Residue replacements in a nanobody against a bacterial PqqD family protein

The target, a bacterial PqqD family protein or possibly one domain of it: MNNQRSVMLGRRGFVLTVAGTFCGVLFSGGRSLYAEIPKIRGIVRDLERDLIEKSRPMRDPSFLCRTAGDKTGLFRKTAGGEQPICRMNRMGRFIWETCNGKNTPREISRLIEQKCAVSHAKAYEDSLPFLVELKNAGAIRI

The starting binder, a nanobody of 113 residues: DVQLVESGGGLVQPGGSLRLSCAASESIFSGATMAWYRQGPGEQRELVAVIVSSGRTAYADSVKGRFTISRDNAKNMVYLLMSNLRPEDTAVYYCNRYGSTPWGQGTQVTVSS

Predicted structure:
């Protein structure tokens, strides 16, 4: 039996998928495409986190979220159809749906804490990198 | 559909200046960290400069002090002012959202006497 499916209402499903699965496809851009400059990458990471922490992220209307069974994907609308961007777990979908222009990342993390057996601090630590990657993909505006 | 166009490249003598422009759609530009990259002949593409939506910037060591990235959020434009150009700055220059693909065609800069 796949315990992740049967415990989607429980806390274990969120813990198992957040860090690795959350970012795999969405965050592959750029690494193989140009020479690494670790110092600048660090500076940009810090600048992006600071901007997002103070923002109320808003979903870009050209992106949509689709669920088929237990699989959830983020897609960008194009003239030729829908371009797949990444896969998301249930936590990622929840974060995406709370990016409505009215919630800071800390407020999103409190909403996660209310729905899951996870501390606010852990929810924030897990959600903030995902928000940064959504912004870099153009899927949210700040 | 073309969402991002680089322009302003050309032939210039060492010590000269050029200003590159990047016109982006609002969907690419709004709230984004924008970057300039370059790729010399037979070389891997490298990051040159970045600018976050607030206007803060960072530069590769090889261009710091000579290049200035800027943005005009009202016009969805990003610029790269290149001063005191050297032959090693010869490359195709690309603008994009930081860390994003696909790439545009770029604009050629050639520094030669």
């Amino acid at each position: 039996m796949n315990n992740q499916r049967s415990v989607m209402l429980g806390r274990r499903g969120f813990v198992l998928t957040v860090a690795g699965t959350f970012c795999g496809v969405l965050f592959s851009g750029g690494r193989s495409l140009y020479a690494e400059i670790p110092k600048i990458r660090g500076i940009v990471r810090d600048l992006e986190r600071d901007l997002i922490e103070k923002s109320r992220p808003m979903r870009d209307p050209s992106f949509l979220c689709r669920t088929a069974g237990d699989k959830t994907g983020l897609f960008r609308k194009t003239a030729g159809g829908e371009q797949p961007i990444c896969r998301m777990n249930r936590m990622g979908r929840f974060i995406w749906e709370t990016c409505n222009g009215k919630n800071t990342p800390r407020e999103i993390s409190r909403l996660i804490e209310q729905k899951c057996a996870v501390s606010h601090a852990k929810a924030y630590e897990d959600s903030l990198p995902f928000l940064v990657e959504l912004k870099n993909a153009g899927a949210i505006r700040i | 559909d073309v969402q991002l166009v680089e322009s302003g490249g050309g032939l210039v003598q060492p010590g000269g200046s050029l200003r590159l422009s990047c016109a982006a759609s609002e969907s690419i530009f709004s709230g984004a960290t924008m970057a300039w990259y370059r790729q010399g002949p037979g070389e891997q593409r490298e990051l040159v400069a970045v600018i976050v939506s607030s206007g803060r910037t960072a530069y590769a060591d090889s261009v710091k002090g000579r290049f200035t990235i800027s943005r005009d959020n009202a016009k969805n434009m990003v610029y790269l002012l290149m001063s005191n150009l050297r032959p090693e700055d010869t490359a195709v220059y690309y603008c994009n959202r930081y860390g994003s693909t696909p790439w545009g065609q770029g604009t050629q800069v050639t520094v030669s006497s």

The site lay largely on two helical stretches of the target. One ran from Lys39 to Leu51, mixing greasy side chains with charged ones, and the other held Lys135, Asn136 and Ala137. The chain's end at Ile142, a strand carrying Arg76 and a loop around Gly10 completed it. Both chains are numbered sequentially, so binder positions do not follow antibody conventions.

All structures and binding changes here were computed, and nothing was measured at the bench. Each round was compared with the working design, the best so far. At first that was the starting nanobody, which could not be placed reliably on the target.

The first round tried Ser30Val + Thr33Ile + Thr101Met, and this form was predicted to grip the target less tightly. It put greasy side chains in place of small hydroxyl-bearing ones in CDR1 and CDR3. Neither version had a dependable pose, so contacts could not explain the loss.

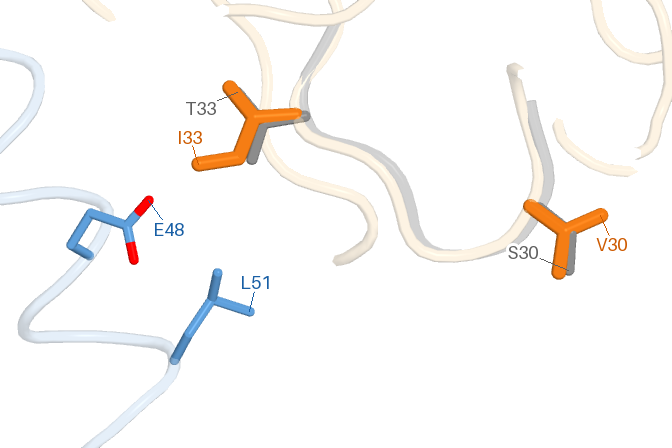
Thr33Ile and Ser30Val near target Glu48 and Leu51, with the old binder laid onto the new pose, old side chains gray, new ones orange and target residues blue. Here and below, any dashes link polar atoms that lie close in one sampled model; only those that persist from model to model count as bonds in the text.

The Ser30Gly variant was expected to bind about as well as the working design. Removing this CDR1 side chain usually frees the backbone, but the pose stayed uncertain and the serine was kept.

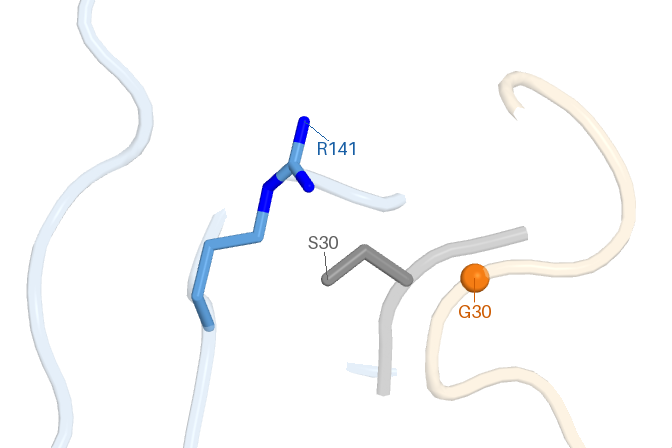
Ser30Gly near target Arg141.

Thr101Phe yielded a binder predicted to be roughly equivalent to the working design. A large aromatic ring at this CDR3 position brought no settled pose, and it was not adopted.

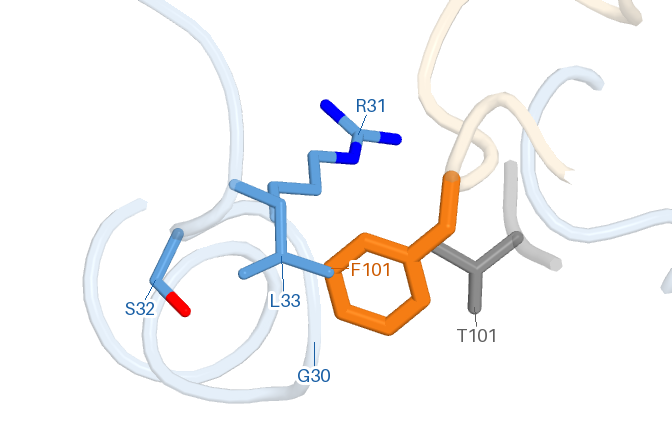
Thr101Phe near target Arg31, Ser32 and Leu33, with the old binder laid onto the new pose.

According to the model, Arg97Glu decreased binding. It reversed a charge at the start of CDR3 and shortened the side chain, but without a trustworthy pose no target partner could be blamed.

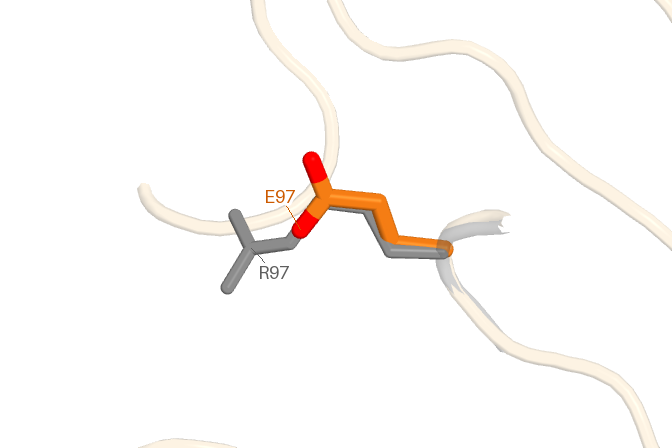
Arg97Glu, with the old binder laid onto the new pose and no target residue close enough to draw.

The Thr33Ile form, now tried alone, was predicted to hold the target less tightly. Isoleucine keeps threonine's branching but adds bulk and has no hydroxyl. The pose remained unresolved, though the result suggested that this replacement had contributed to the first round's loss.

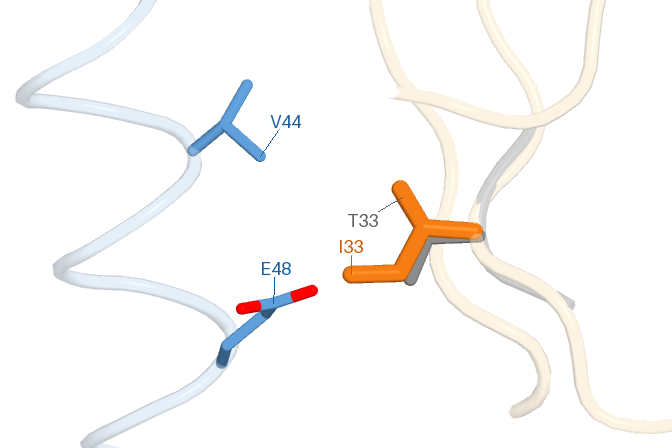
Thr33Ile near target Val44 and Glu48, with the old binder laid onto the new pose.

The Ser54Ala + Ala58Leu + Tyr98Pro variant was expected to bind more weakly than the working design. It made CDR2 greasier and swapped a CDR3 ring for a backbone-constraining proline. No reliable contacts emerged, and the three effects could not be separated.

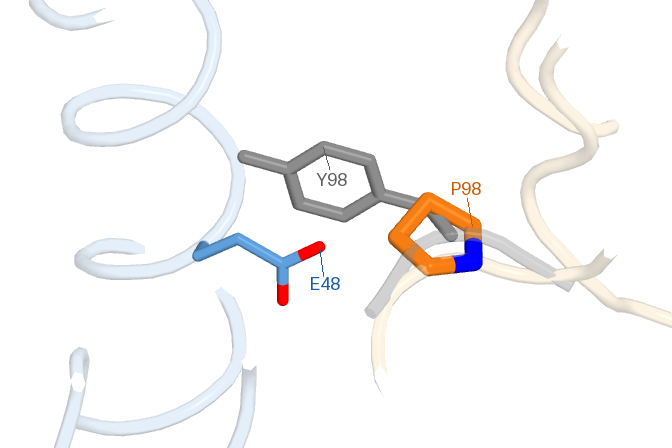
Tyr98Pro near target Glu48, with the old binder laid onto the new pose.

Val50His gave a looser binder in the prediction. A compact hydrophobic residue in CDR2 became a larger polar ring, again with no firm placement to show why that hurt.

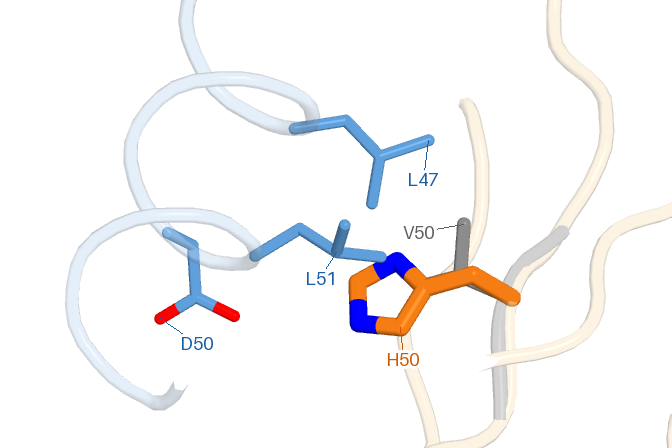
Val50His near target Leu47, Asp50 and Leu51, with the old binder laid onto the new pose.

In the model, Tyr98Glu reduced binding. A carboxylate is a poor substitute for an aromatic packing surface, but that was only a guess at the cause, since the pose was still undetermined. The starting sequence remained the working design.

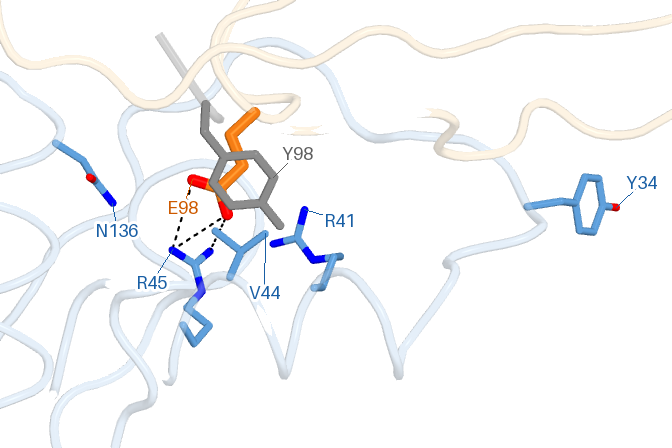
Tyr98Glu near target Arg41, Val44 and Arg45.

The Ser54Asp + Tyr59Phe + Ser100Phe form was predicted to grip the target more tightly, and it became the working design. The binder now had a credible pose. Its Phe100, in CDR3, rested against target Ala137, while in CDR2, Asp54 grazed target Leu51 and Phe59 grazed target Ile40. A ring covering a small nonpolar side chain was a plausible source of the gain, but none of the three replacements was tested alone.

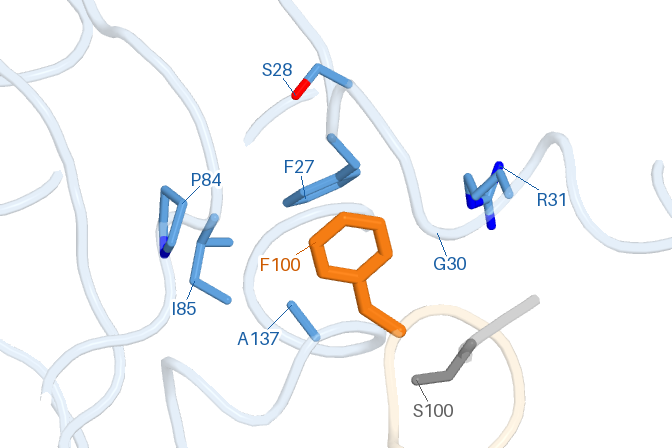
Ser100Phe among target residues including Phe27, Pro84, Ile85 and Ala137.

The Val52Leu variant was expected to bind more strongly than the working design and was carried forward. In CDR2, the valine had packed against target Leu47 and Leu51. Leucine kept both and also reached target Glu48, so its extra length probably fitted this helix face better. The pose shifted too. Binder Thr33 gained a hydrogen bond to target Lys135, while the framework lost the packing of Tyr37 on target Tyr34 and a backbone hydrogen bond between its Arg45 and target Ala35.

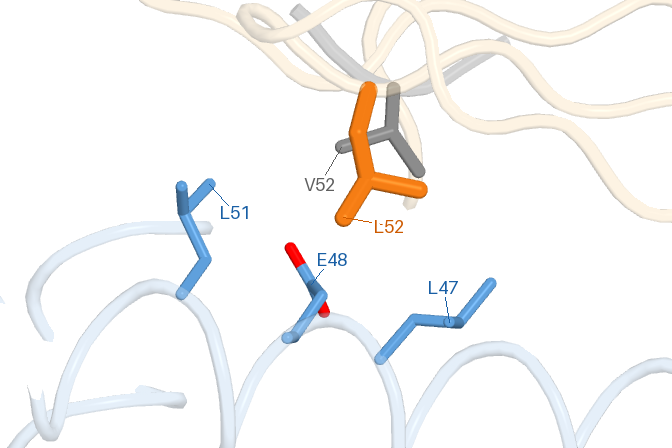
Val52Leu beside target Leu47, Glu48 and Leu51.

Ser30Arg + Leu52His + Tyr98His yielded a far looser binder by prediction, with no dependable pose. Binder Ser30 had made no lasting contact, but Leu52 had lain against target Leu47, Glu48 and Leu51, and Tyr98 against target Val44. Putting polar histidines at both packing positions probably suited that greasy surface badly, though the blame could not be divided.

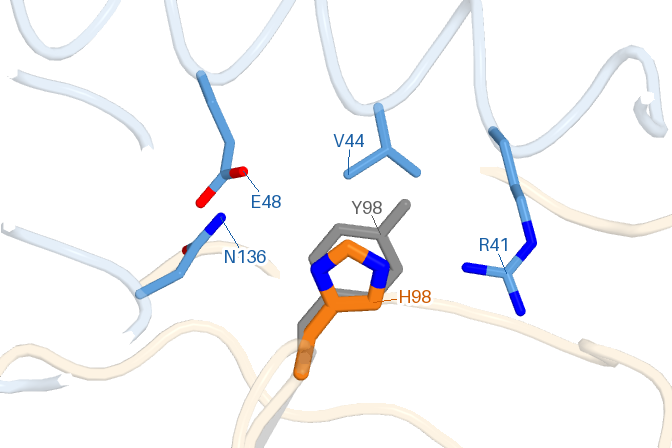
Tyr98His near target Arg41, Val44, Glu48 and Asn136, with the variant laid onto the earlier design's pose.

According to the model, Arg56Leu sharply decreased binding, and the pose became uncertain. This CDR2 arginine had done two jobs, packing against target Leu47 and forming a salt bridge with target Asp50. Leucine could offer hydrophobic surface but neither the reach nor the charge, so the salt bridge was probably an important anchor.

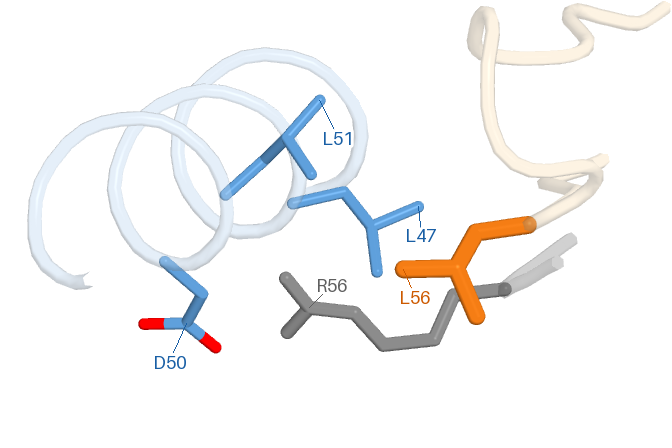
Arg56Leu near target Leu47, Asp50 and Leu51.

The Thr33Val form was predicted to grip far less tightly. Threonine had hydrogen bonded to target Glu48 and Lys135, linking the two helical stretches. Valine, nearly the same shape with a methyl in place of the hydroxyl, only packed against target Val44 and Glu48. The binder shifted, regaining the framework contacts with target Tyr34 and Ala35, and its Val50 met target Ile40. However, binder Leu52 lost target Glu48 and Leu51, and Asp54 also came off Leu51. Since isoleucine had fared poorly here too, the hydroxyl seemed to be what mattered.

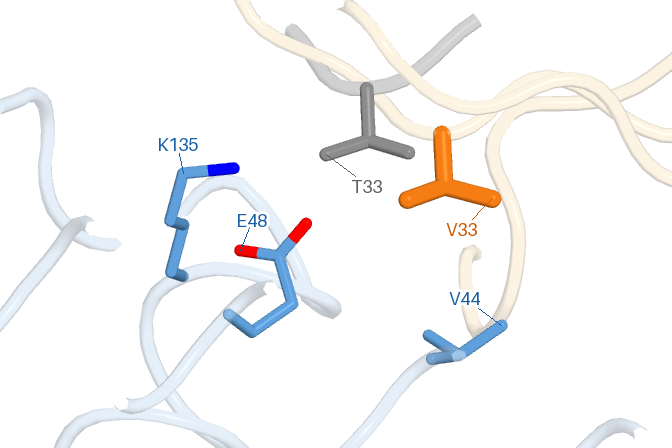
Thr33Val near target Val44, Glu48 and Lys135.

The Ser27Arg + Ser53Thr + Phe100Leu variant was expected to bind on par with the working design, and it was not kept. In CDR1, Ser27 had had no steady partner, and the arginine brought a like charge close to target Arg76. Position 53 skimmed target Leu51 either way, though neighbouring Asp54 lost its packing there. Phe100 by now only brushed target Arg76, and leucine made no lasting contact. These positions may have been too peripheral in this pose to matter much, or their effects may have cancelled.

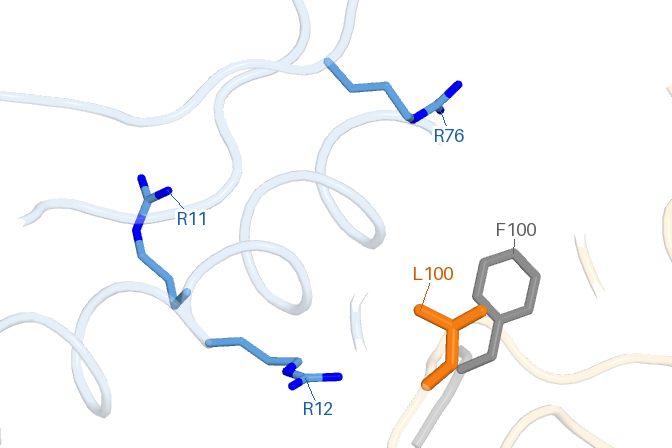
Phe100Leu near target Arg11, Arg12 and Arg76.

Gly31Gln gave a binder predicted to be far tighter, and it became the working design. The CDR1 glycine had only brushed target Lys135. Glutamine's backbone hydrogen bonded to that lysine, while its side chain lay against target Arg141 and hydrogen bonded to the backbone of Ile142. A long, neutral amide apparently suited the exposed end of the target chain. The rest of the loop gained contacts too, with Ile28 packing on target Arg76, Ala32 packing on target Asn136, and the backbone of Thr33 bonding to that asparagine. Together these seemed to outweigh a lost hydrogen bond from binder Arg97 to the backbone of target Lys135.

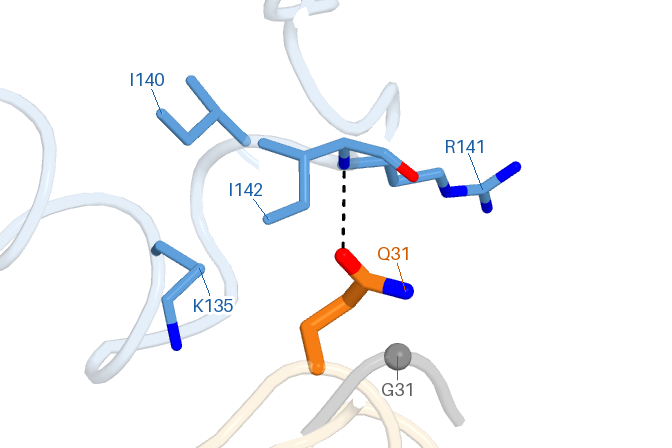
Gly31Gln beside target Lys135, Ile140, Arg141 and Ile142.

In the model, Gly99Pro weakened binding and was dropped. The CDR3 glycine had lightly touched target Arg12, and the proline lightly touched target Arg41 instead. Such faint contacts did not explain the loss, although proline may have restricted a backbone shape the loop needed.

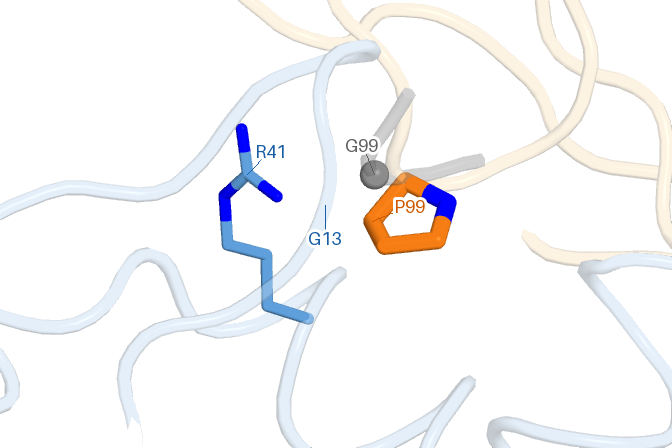
Gly99Pro near target Gly13 and Arg41.

The best design overall carried Gly31Gln + Val52Leu + Ser54Asp + Tyr59Phe + Ser100Phe. It had a confidently modelled interface and was predicted to bind far better than the start.

Its sequence: DVQLVESGGGLVQPGGSLRLSCAASESIFSQATMAWYRQGPGEQRELVAVILSDGRTAFADSVKGRFTISRDNAKNMVYLLMSNLRPEDTAVYYCNRYGFTPWGQGTQVTVSS

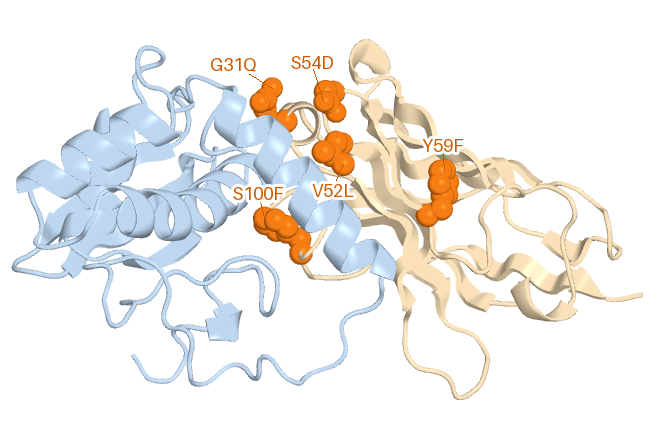
The whole final complex, with the target pale blue, the binder pale orange and side chains that differ from the start as orange spheres.

For this target, the predictions favored hydrophobic cover along the first helical stretch, flanked by matched charges. Binder Leu52 covered target Leu47, Glu48 and Leu51, binder Val50 and Tyr98 covered target Val44, and the binder's framework Leu47 met target Ile40. Binder Arg56 paired with target Asp50, and framework Asp61, which was never varied, paired with target Lys39.

Toward the target's C terminus, they favored hydrogen bonding, with a small hydroxyl at binder position 33 between target Glu48 and Lys135, and a long amide at 31 reaching Ile142. In CDR3, Arg97 bonded to the backbone of target Asn136 and Ala137, Phe100 packed on the same pair, and Thr101 bonded to target Gly10. The clearest predicted things to avoid were hydrophobic replacements for binder Thr33 or Arg56, followed by histidine at 50, glutamate at 97 or 98, and proline at 99.